# Substitutions in a minibinder against ribosomal silencing factor RsfS

Target, RsfS from Bacteroidota: MVNNPVAKVQSSSKELDSTKLADIIIESIQEKKGCEIIKMDLRRVTGAICDYFIICHGNSHIQVDAIASFVEEEVKNKTSLIAKPKEGYENKQWILLDYFDVVVHVFIPEFREFYDLEGLWADANTSNIKESISPLKQVKT

Starting binder, 94 residues: DEELRRKLLEVLNAIIDNVKNKSVKDIAIEVKKLLITTNASPTWMLNMAQVVLYIINQEIKKDPSLEGELKPYIEDLEELIEKLLKRVRELRAQ

Modelled complex:
């Protein structure tokens, strides 16, 4: 009788997997107040090594470390993936987390500007991601 | 990977020693600092090399007379980037 073994495998393509991973990473950065979050879609860029770059900055070495560490914790808990490798924790100026399909870059602002990965990859389709906290505060003059 | 690291260091040192353009020299100095103070993976070395090449090309756009002086470094970096791309792809195929 019955029961065709064909289970519907919804949205399990490689592209969806990297998109979901990128979303998890972005949400983790937002929760830790990462600044100026961008997603660069590299899938159509010749010579690219991954599907996405996720770039943000923290305003102190402590915040940079906290963002990167929380991203690692959340990705591990939700997907069991571990960055291979993770680099830059010694300097906290530029931390790189390599998840193969998605590479995460967490900078101090002056080093983000100095290395200018966003200029280098200007041909990528870049999305500016809203921070989870929009300041609705009045600025006193 | 040690060979690729050594080749990147050699190009950076040659730039630091011989190039007078401040932006090109400064990026080589800062990338060298990262390279020697970390155990940079092929992925990070690839990003480093690509940034250096990008800055060189941006400076040539501002001052085309730099092209002759900087061409050897461009050629070395392009060759190195090609090898680093291949290495990163090999590691990901495992």

The binder meets RsfS with three helices and a loop. Helix 2 lies against target Trp94, Phe114 and Tyr115. Helix 3 and the loop before it run from target Pro85 and Glu87, across the strand residues Trp94 and Leu96, to Asp116 and Leu120. Helix 4 reaches target Ile49, Asp98 and Phe100.

All structures and effects described here are computed, and none has been confirmed by experiment. Each variant is made from, and compared with, the current lead, meaning the best binder so far.

## Glu30→Met + Ser41→Glu + Leu46→Phe

Binder Glu30 touches target Phe114, Ser41 hydrogen-bonds to target Glu87, and Leu46 rests against target Ile49. This variant is predicted to be very damaging. Met30 moves to target Phe111 and Tyr115, Phe46 keeps its partner, and Glu41 loses the hydrogen bonds. Repulsion between Glu41 and target Glu87 is a likely cause, though it is not tested alone.

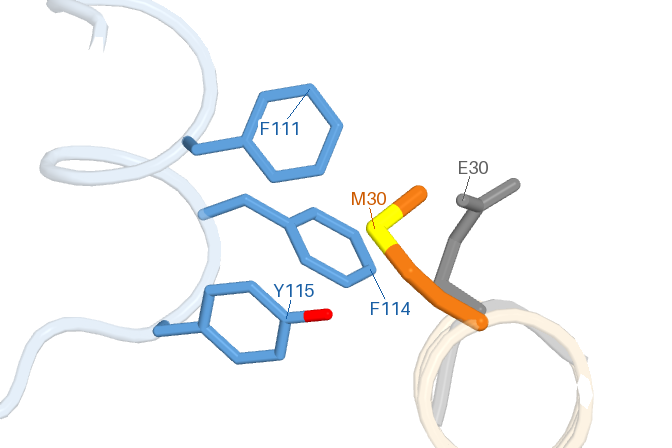
Glu30→Met, with the old side chain in gray, the new one in orange, and target Phe111, Phe114 and Tyr115 in blue. Dashes in these pictures mark polar contacts in a single prediction; the text goes by what most predictions agree on, which may be fewer bonds.

## Leu46→Ala + Arg92→Asn

Both original residues contact target Ile49. Binder Arg92 also forms a salt bridge with target Asp98 and hydrogen-bonds to the target backbone at Ile49 and Phe100. Predicted affinity is much lower. Ala46 has no stable contact, and Asn92 only grazes the target. Both side chains seem too short to do the work of those they replace.

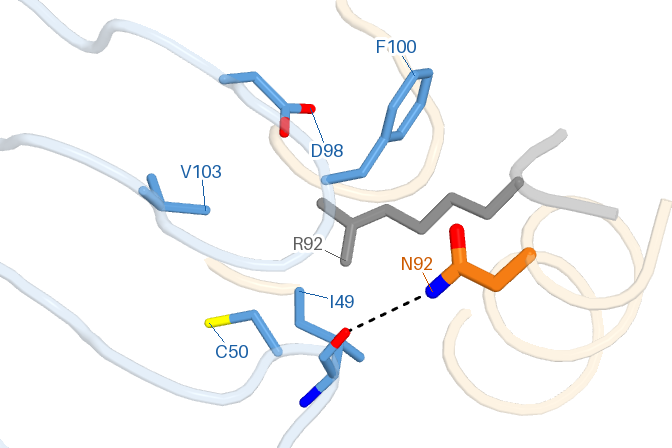
Arg92→Asn beside target Ile49, Asp98 and Phe100.

## Leu85→Met + Arg89→Lys

On helix 4, Leu85 touches target Gly47, and Arg89 hydrogen-bonds to the backbone of target Ala48. The pair is predicted to be tolerated, without a gain, and is not kept. Met85 preserves its contact while Lys89 lets go, suggesting that the bond from Arg89 contributes little.

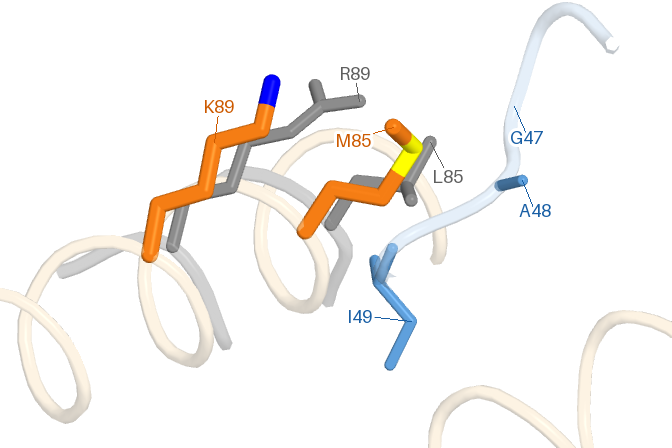
Leu85→Met + Arg89→Lys near target Gly47, Ala48 and Ile49.

## Leu34→Val + Arg92→Phe

Binder Leu34 sits against target Trp94 and Tyr115, while Arg92 pairs with target Asp98. The calculation strongly disfavors this variant. The binder shifts, bringing Val34 to target Tyr89 and Phe92 to target Lys84, Asp98 and Phe100. A phenyl ring cannot supply arginine's charge or hydrogen bonds, which may account for part of the loss.

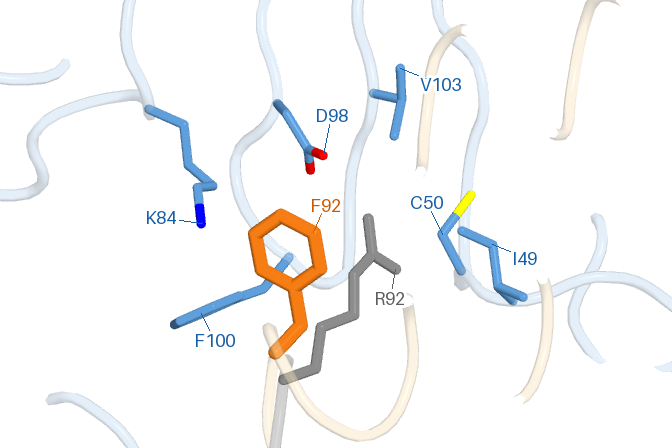
Arg92→Phe among target Ile49, Lys84, Asp98 and Phe100.

## Ser41→His + Val51→Met

Binder Ser41 bonds to target Glu87 through both backbone and side chain, and Val51 touches target Tyr115. The variant is predicted to bind far more weakly. His41 retains only the backbone bond, while Met51 adds contacts with target Trp94 and Leu117. Either the missing hydroxyl or crowding by the larger side chains could be responsible.

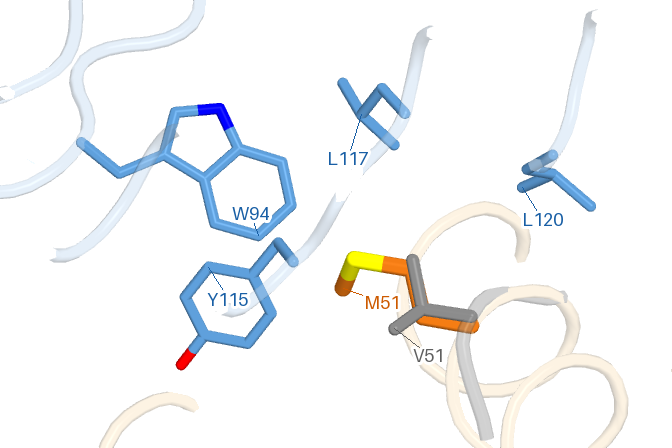
Val51→Met with target Trp94, Tyr115 and Leu117.

## Glu30→Asp + Tyr54→Glu + Arg89→Tyr

Binder Glu30 meets target Phe114, and Arg89 bonds to target Ala48. Binder Tyr54 hydrogen-bonds to target Asp116 and covers target Gly119 and Leu120. Predicted affinity is far lower. No reliable binding mode emerges, so contacts cannot explain the result, although Glu54 would plausibly be repelled by target Asp116.

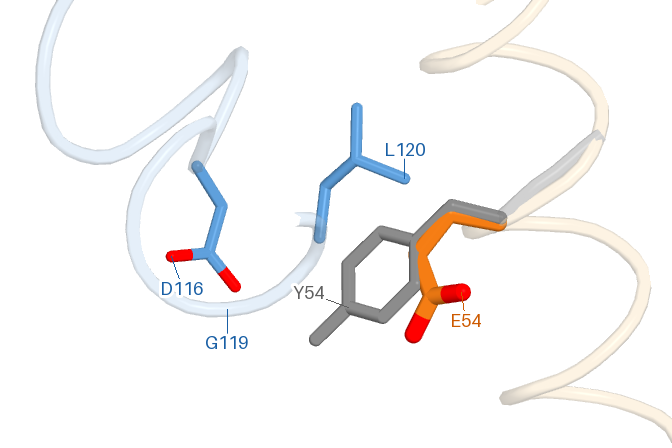
Tyr54→Glu, with the variant superimposed on the earlier pose, near target Asp116, Gly119 and Leu120.

## Ile27→Asn + Tyr54→Gln

Binder Ile27 leans on target Phe114 and Tyr115, and Tyr54 bonds to target Asp116. Predicted affinity is essentially unchanged, and the current lead stays. Asn27 makes little contact, but Gln54 hydrogen-bonds to the target backbone at Asp116 and Leu120, and binder Val31 reaches target Tyr115. These gains may offset the lost hydrophobic packing.

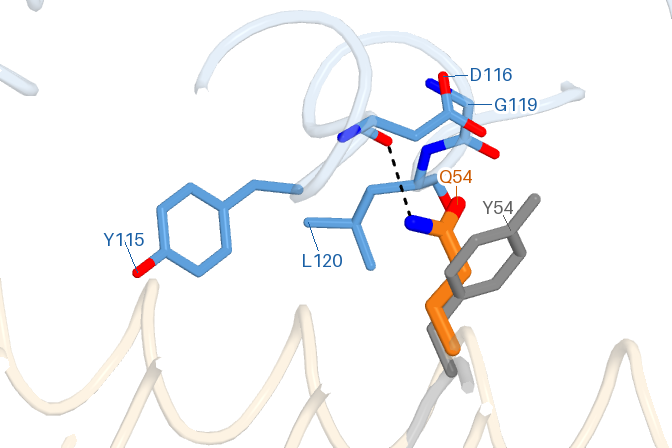
Tyr54→Gln alongside target Asp116, Gly119 and Leu120.

## Ala40→Ile + Leu85→Val

In the binder loop, Ala40 just brushes target Glu87, while Leu85 on helix 4 touches target Gly47. These substitutions are predicted to be tolerated but bring no advantage, and neither is retained. Ile40 remains marginal, and Val85 picks up target Ile49 as binder Arg92 loses its packing there. Both substituted positions appear peripheral.

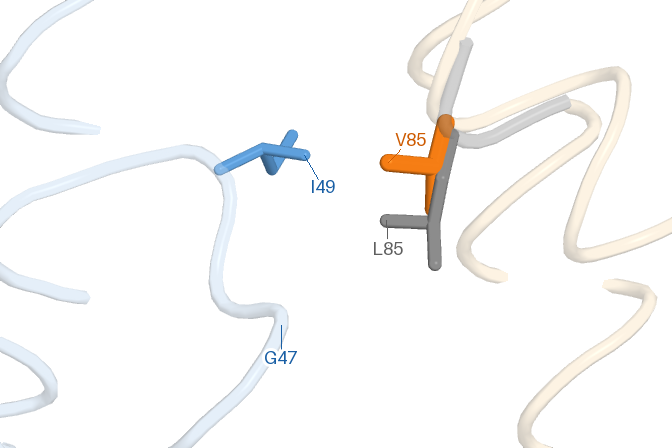
Leu85→Val next to target Gly47 and Ile49.

## Ser41→Thr + Tyr54→Thr

Binder Ser41 contacts target Pro85 and Glu87, and Tyr54 spans target Asp116, Gly119 and Leu120. The combination is strongly disfavored by the calculation. The binder cannot be placed with confidence, leaving no contacts to interpret. Threonine's branch might fit the loop poorly, or its reach might fall short at position 54.

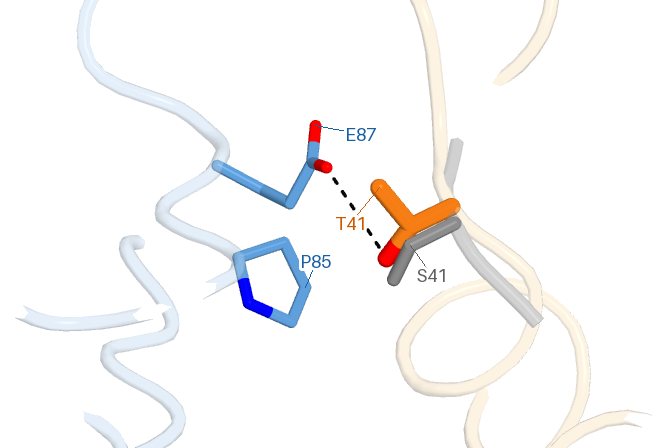
Ser41→Thr with target Pro85 and Glu87.

## Trp44→Tyr + Asn47→Arg + Arg92→Trp

Binder Trp44 lies over target Glu87, Gly88, Trp94 and Leu96, Asn47 touches target Trp94, and Arg92 pairs with target Asp98. Together the substitutions are predicted to be severely damaging. The modelled complex is too uncertain to show why, and no single change can be blamed.

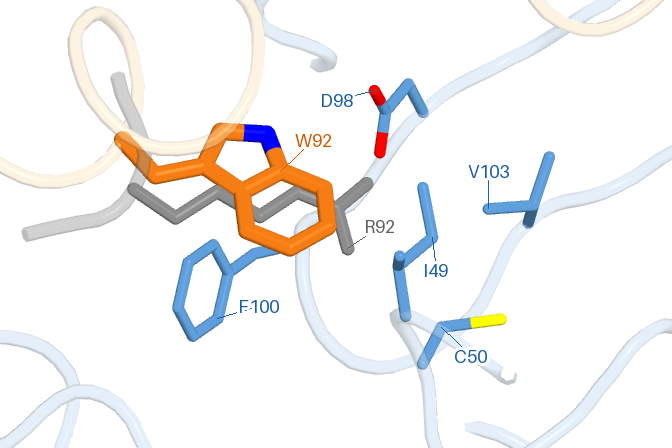
Arg92→Trp near target Ile49, Asp98 and Phe100.

## Ala40→Thr + Asn47→Ile + Arg89→Lys

Binder Ala40 skims target Glu87, Asn47 meets target Trp94, and Arg89 bonds to target Ala48. This variant is predicted to bind more tightly and becomes the current lead, with all three substitutions. Ile47 contacts target Phe53 as well as Trp94, while Thr40 and Lys89 contribute little or no contact. Binder Glu30 also gains target Tyr115, and Leu34 gains target Asn91. Added packing against the aromatic rings is a plausible, but not isolated, cause.

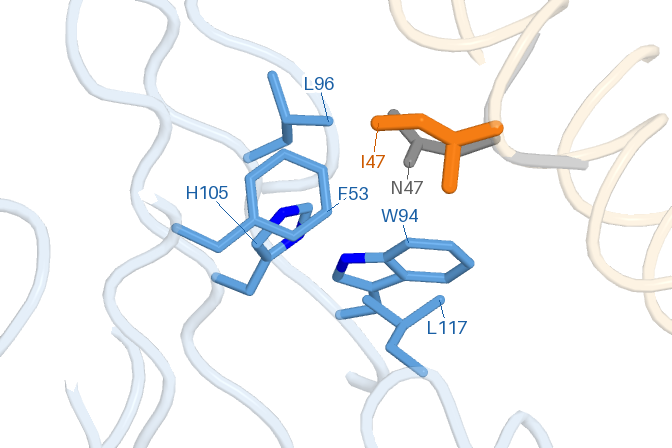
Asn47→Ile facing target Phe53, Trp94 and Leu96.

## Ile27→Trp + Leu46→Lys

Binder Ile27 contacts target Phe114 and Tyr115, and Leu46 covers target Ile49. Against the new current lead, predicted affinity is much lower. The binder repositions, with Trp27 keeping only target Tyr115 and Lys46 still beside target Ile49. The bulky indole may displace helix 2, and a charged lysine probably suits its nonpolar partner poorly.

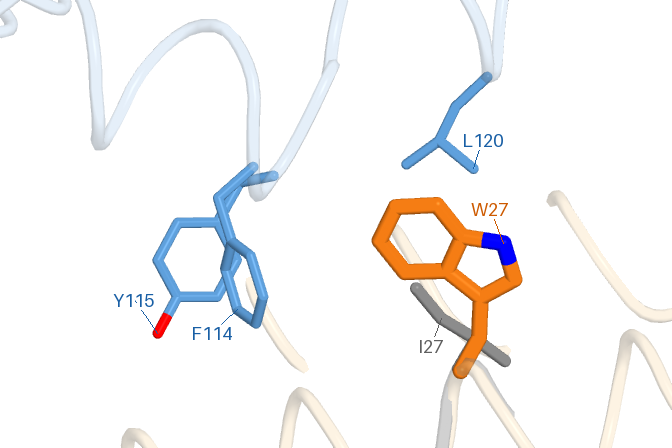
Ile27→Trp, with the old binder superimposed on the new pose, near target Phe114, Tyr115 and Leu120.

## Leu34→Phe + Arg92→Asn

Binder Leu34 now touches target Asn91, Trp94 and Tyr115, while Arg92 bonds to target Ile49, Asp98 and Phe100. The pair is disfavored by the calculation. Phe34 retains only target Trp94. Asn92 touches target Phe100 and hydrogen-bonds to target Lys84, apparently a poor exchange for the salt bridge and backbone bonds.

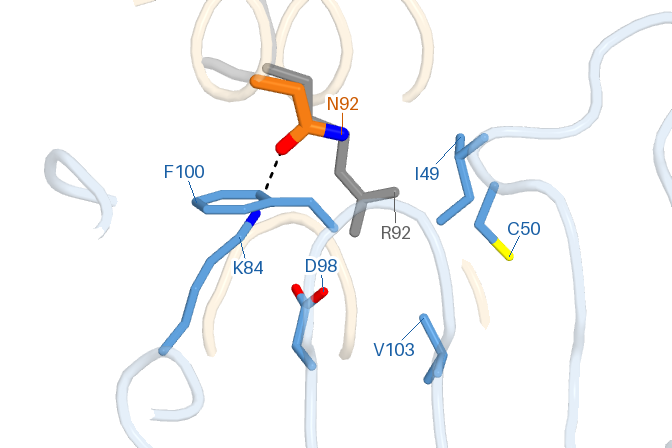
Arg92→Asn among target Ile49, Lys84, Asp98 and Phe100.

## Trp44→Tyr + Ile47→Asn

Binder Trp44 covers target Glu87, Gly88, Trp94 and Leu96, and Ile47 touches target Phe53 and Trp94. The variant is predicted to be advantageous and takes over as the current lead. Tyr44 keeps most of the packing and adds hydrogen bonds to target Asn91 and the backbone of target Trp94. The restored Asn47 gives up target Phe53, while binder Thr43 gains target Pro85 and Leu96.

Tyrosine probably suits this spot because its ring covers nonpolar surface while its hydroxyl finds polar partners. If so, the loss in the earlier Tyr44 variant owes more to the accompanying Arg47 and Trp92.

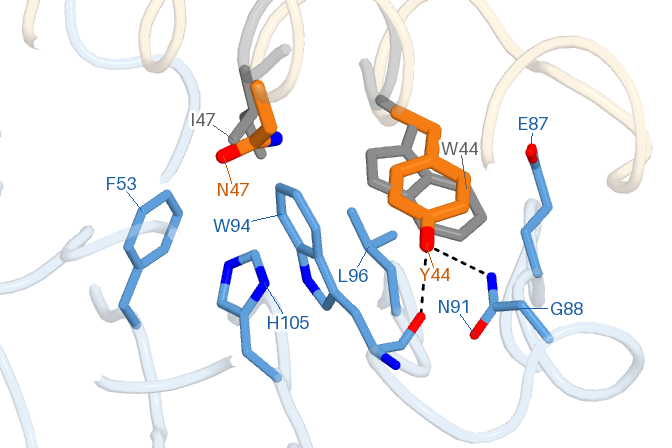
Trp44→Tyr + Ile47→Asn with target Phe53, Glu87, Asn91, Trp94 and Leu96.

## Tyr54→His + Arg92→Trp

Binder Tyr54 hydrogen-bonds to target Asp116, and Arg92 bridges to target Asp98. This variant is predicted to bind more weakly. His54 preserves the old contacts and adds a bond to the backbone of target Leu120. Trp92 packs broadly and hydrogen-bonds to target Asp98, but lacks the salt bridge and backbone bonds, making it the likelier source of the loss.

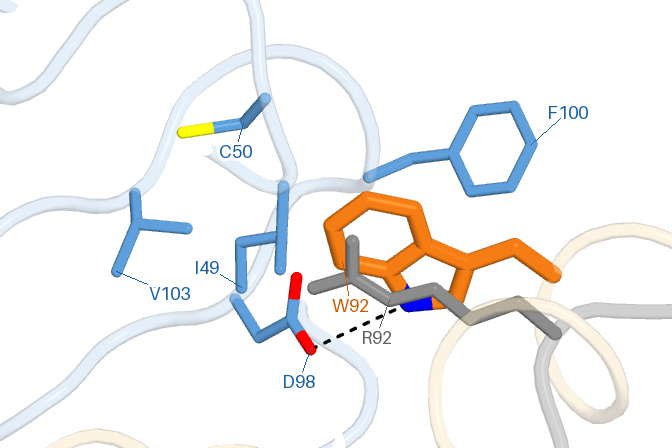
Arg92→Trp against target Ile49, Cys50, Asp98 and Phe100.

## Asp26→Met + Glu30→Met + Tyr44→Arg

Binder Asp26 and Glu30 both touch target Phe114, and Tyr44 bonds to target Asn91 and Trp94. The calculation disfavors the set by a wide margin. Both methionines stay on target Phe114. Arg44 gains a salt bridge with target Glu87 but loses target Asn91 and Leu96. The charge pair may not make up for the ring, though Met30, also present in an earlier disfavored variant, could contribute.

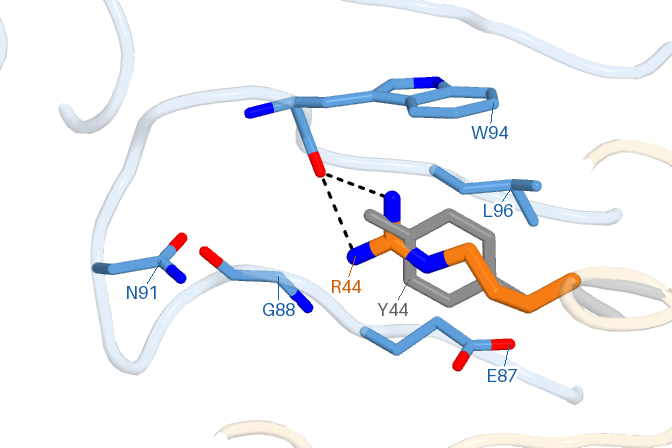
Tyr44→Arg beside target Glu87, Asn91, Trp94 and Leu96.

## Thr40→Ala + Ile55→Arg

Binder Thr40 scarcely reaches target Glu87, and Ile55 only grazes target Phe114. Predicted affinity is higher, and both substitutions pass into the current lead. Ala40 stays marginal, whereas Arg55 hydrogen-bonds to the backbone of target Phe114. Nearby, binder Val51 gains target Leu117, and Tyr54 moves its hydrogen bond from target Asp116 to the backbone of target Gly119. Arginine's long reach to a carbonyl is the likelier reason, although neither change is tested alone.

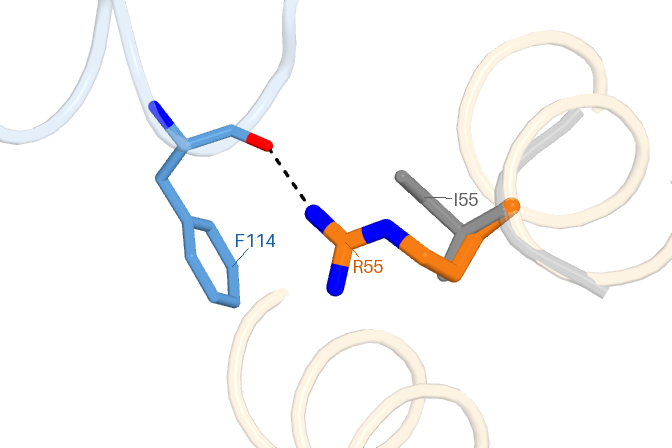
Ile55→Arg next to target Phe114.

## Glu30→Asp + Asn47→Arg + Leu85→Gly

Binder Glu30 contacts target Phe114, Asn47 meets target Trp94, and Leu85 now only brushes target Gly47 and Ile49. The variant is predicted to be damaging. Asp30 adds a hydrogen bond to target Tyr115 and Arg47 reaches target Phe53, but Gly85 has no lasting contact and binder Leu46 loses target Ile49. Burying a charge among aromatic rings may be costly, and glycine may loosen helix 4.

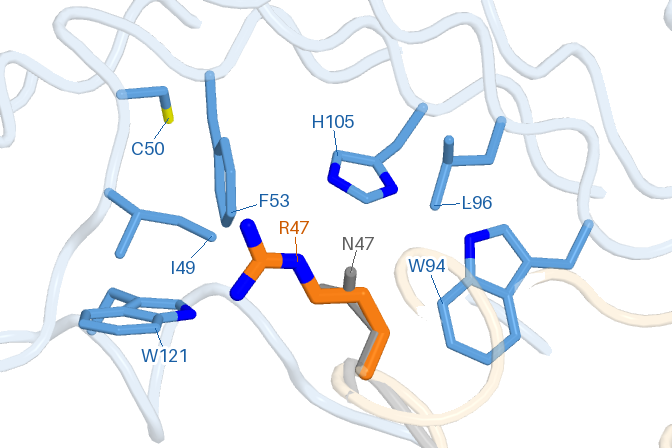
Asn47→Arg among target Phe53, Trp94, Leu96 and His105.

## The resulting design

The best design overall is the Thr40→Ala + Ile55→Arg variant: DEELRRKLLEVLNAIIDNVKNKSVKDIAIEVKKLLITTNASPTYMLNMAQVVLYRINQEIKKDPSLEGELKPYIEDLEELIEKLLKRVKELRAQ

It differs from the start by Trp44→Tyr + Ile55→Arg + Arg89→Lys, since positions 40 and 47 have reverted. Its predicted affinity is much higher than that of the starting binder, and its interface is modelled with confidence.

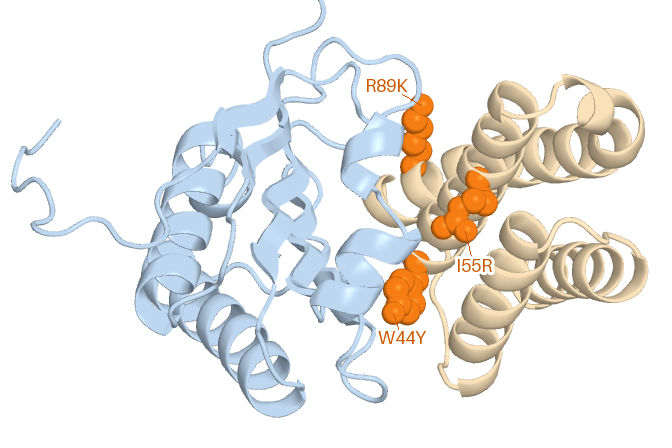
The whole final complex, with the target pale blue, the binder pale orange, and the side chains of Tyr44, Arg55 and Lys89 as orange spheres.

## What RsfS wants from a binder

The predictions favor an interface centered on helix 3, with nonpolar packing flanked by hydrogen bonds. Because substitutions come in groups, the preference at each position is an inference. Binder position 44 suits tyrosine, whose ring and hydroxyl engage target Trp94, Leu96 and Asn91. Small hydroxyl residues, Ser41 and Thr43, serve target Glu87 and Asp98. Moderate aliphatic side chains, Leu34, Leu46 and Val51, cover target Trp94, Ile49 and Tyr115, respectively.

Arginine is favored at binder position 92, for target Asp98 and nearby backbone carbonyls, and at 55, for the backbone of target Phe114. Position 54 appears to need a long, neutral hydrogen-bonding side chain such as tyrosine or glutamine. Position 47 accepts asparagine or isoleucine, and 40, 85 and 89 allow some variation.

The calculation disfavors variants that replace binder Arg92 or Ser41, put an acid beside target Glu87 or Asp116, or bring positive charge to binder positions 44, 46 or 47. Extra contacts alone do not ensure higher predicted affinity, especially when they come at the cost of a salt bridge or well-placed hydrogen bonds.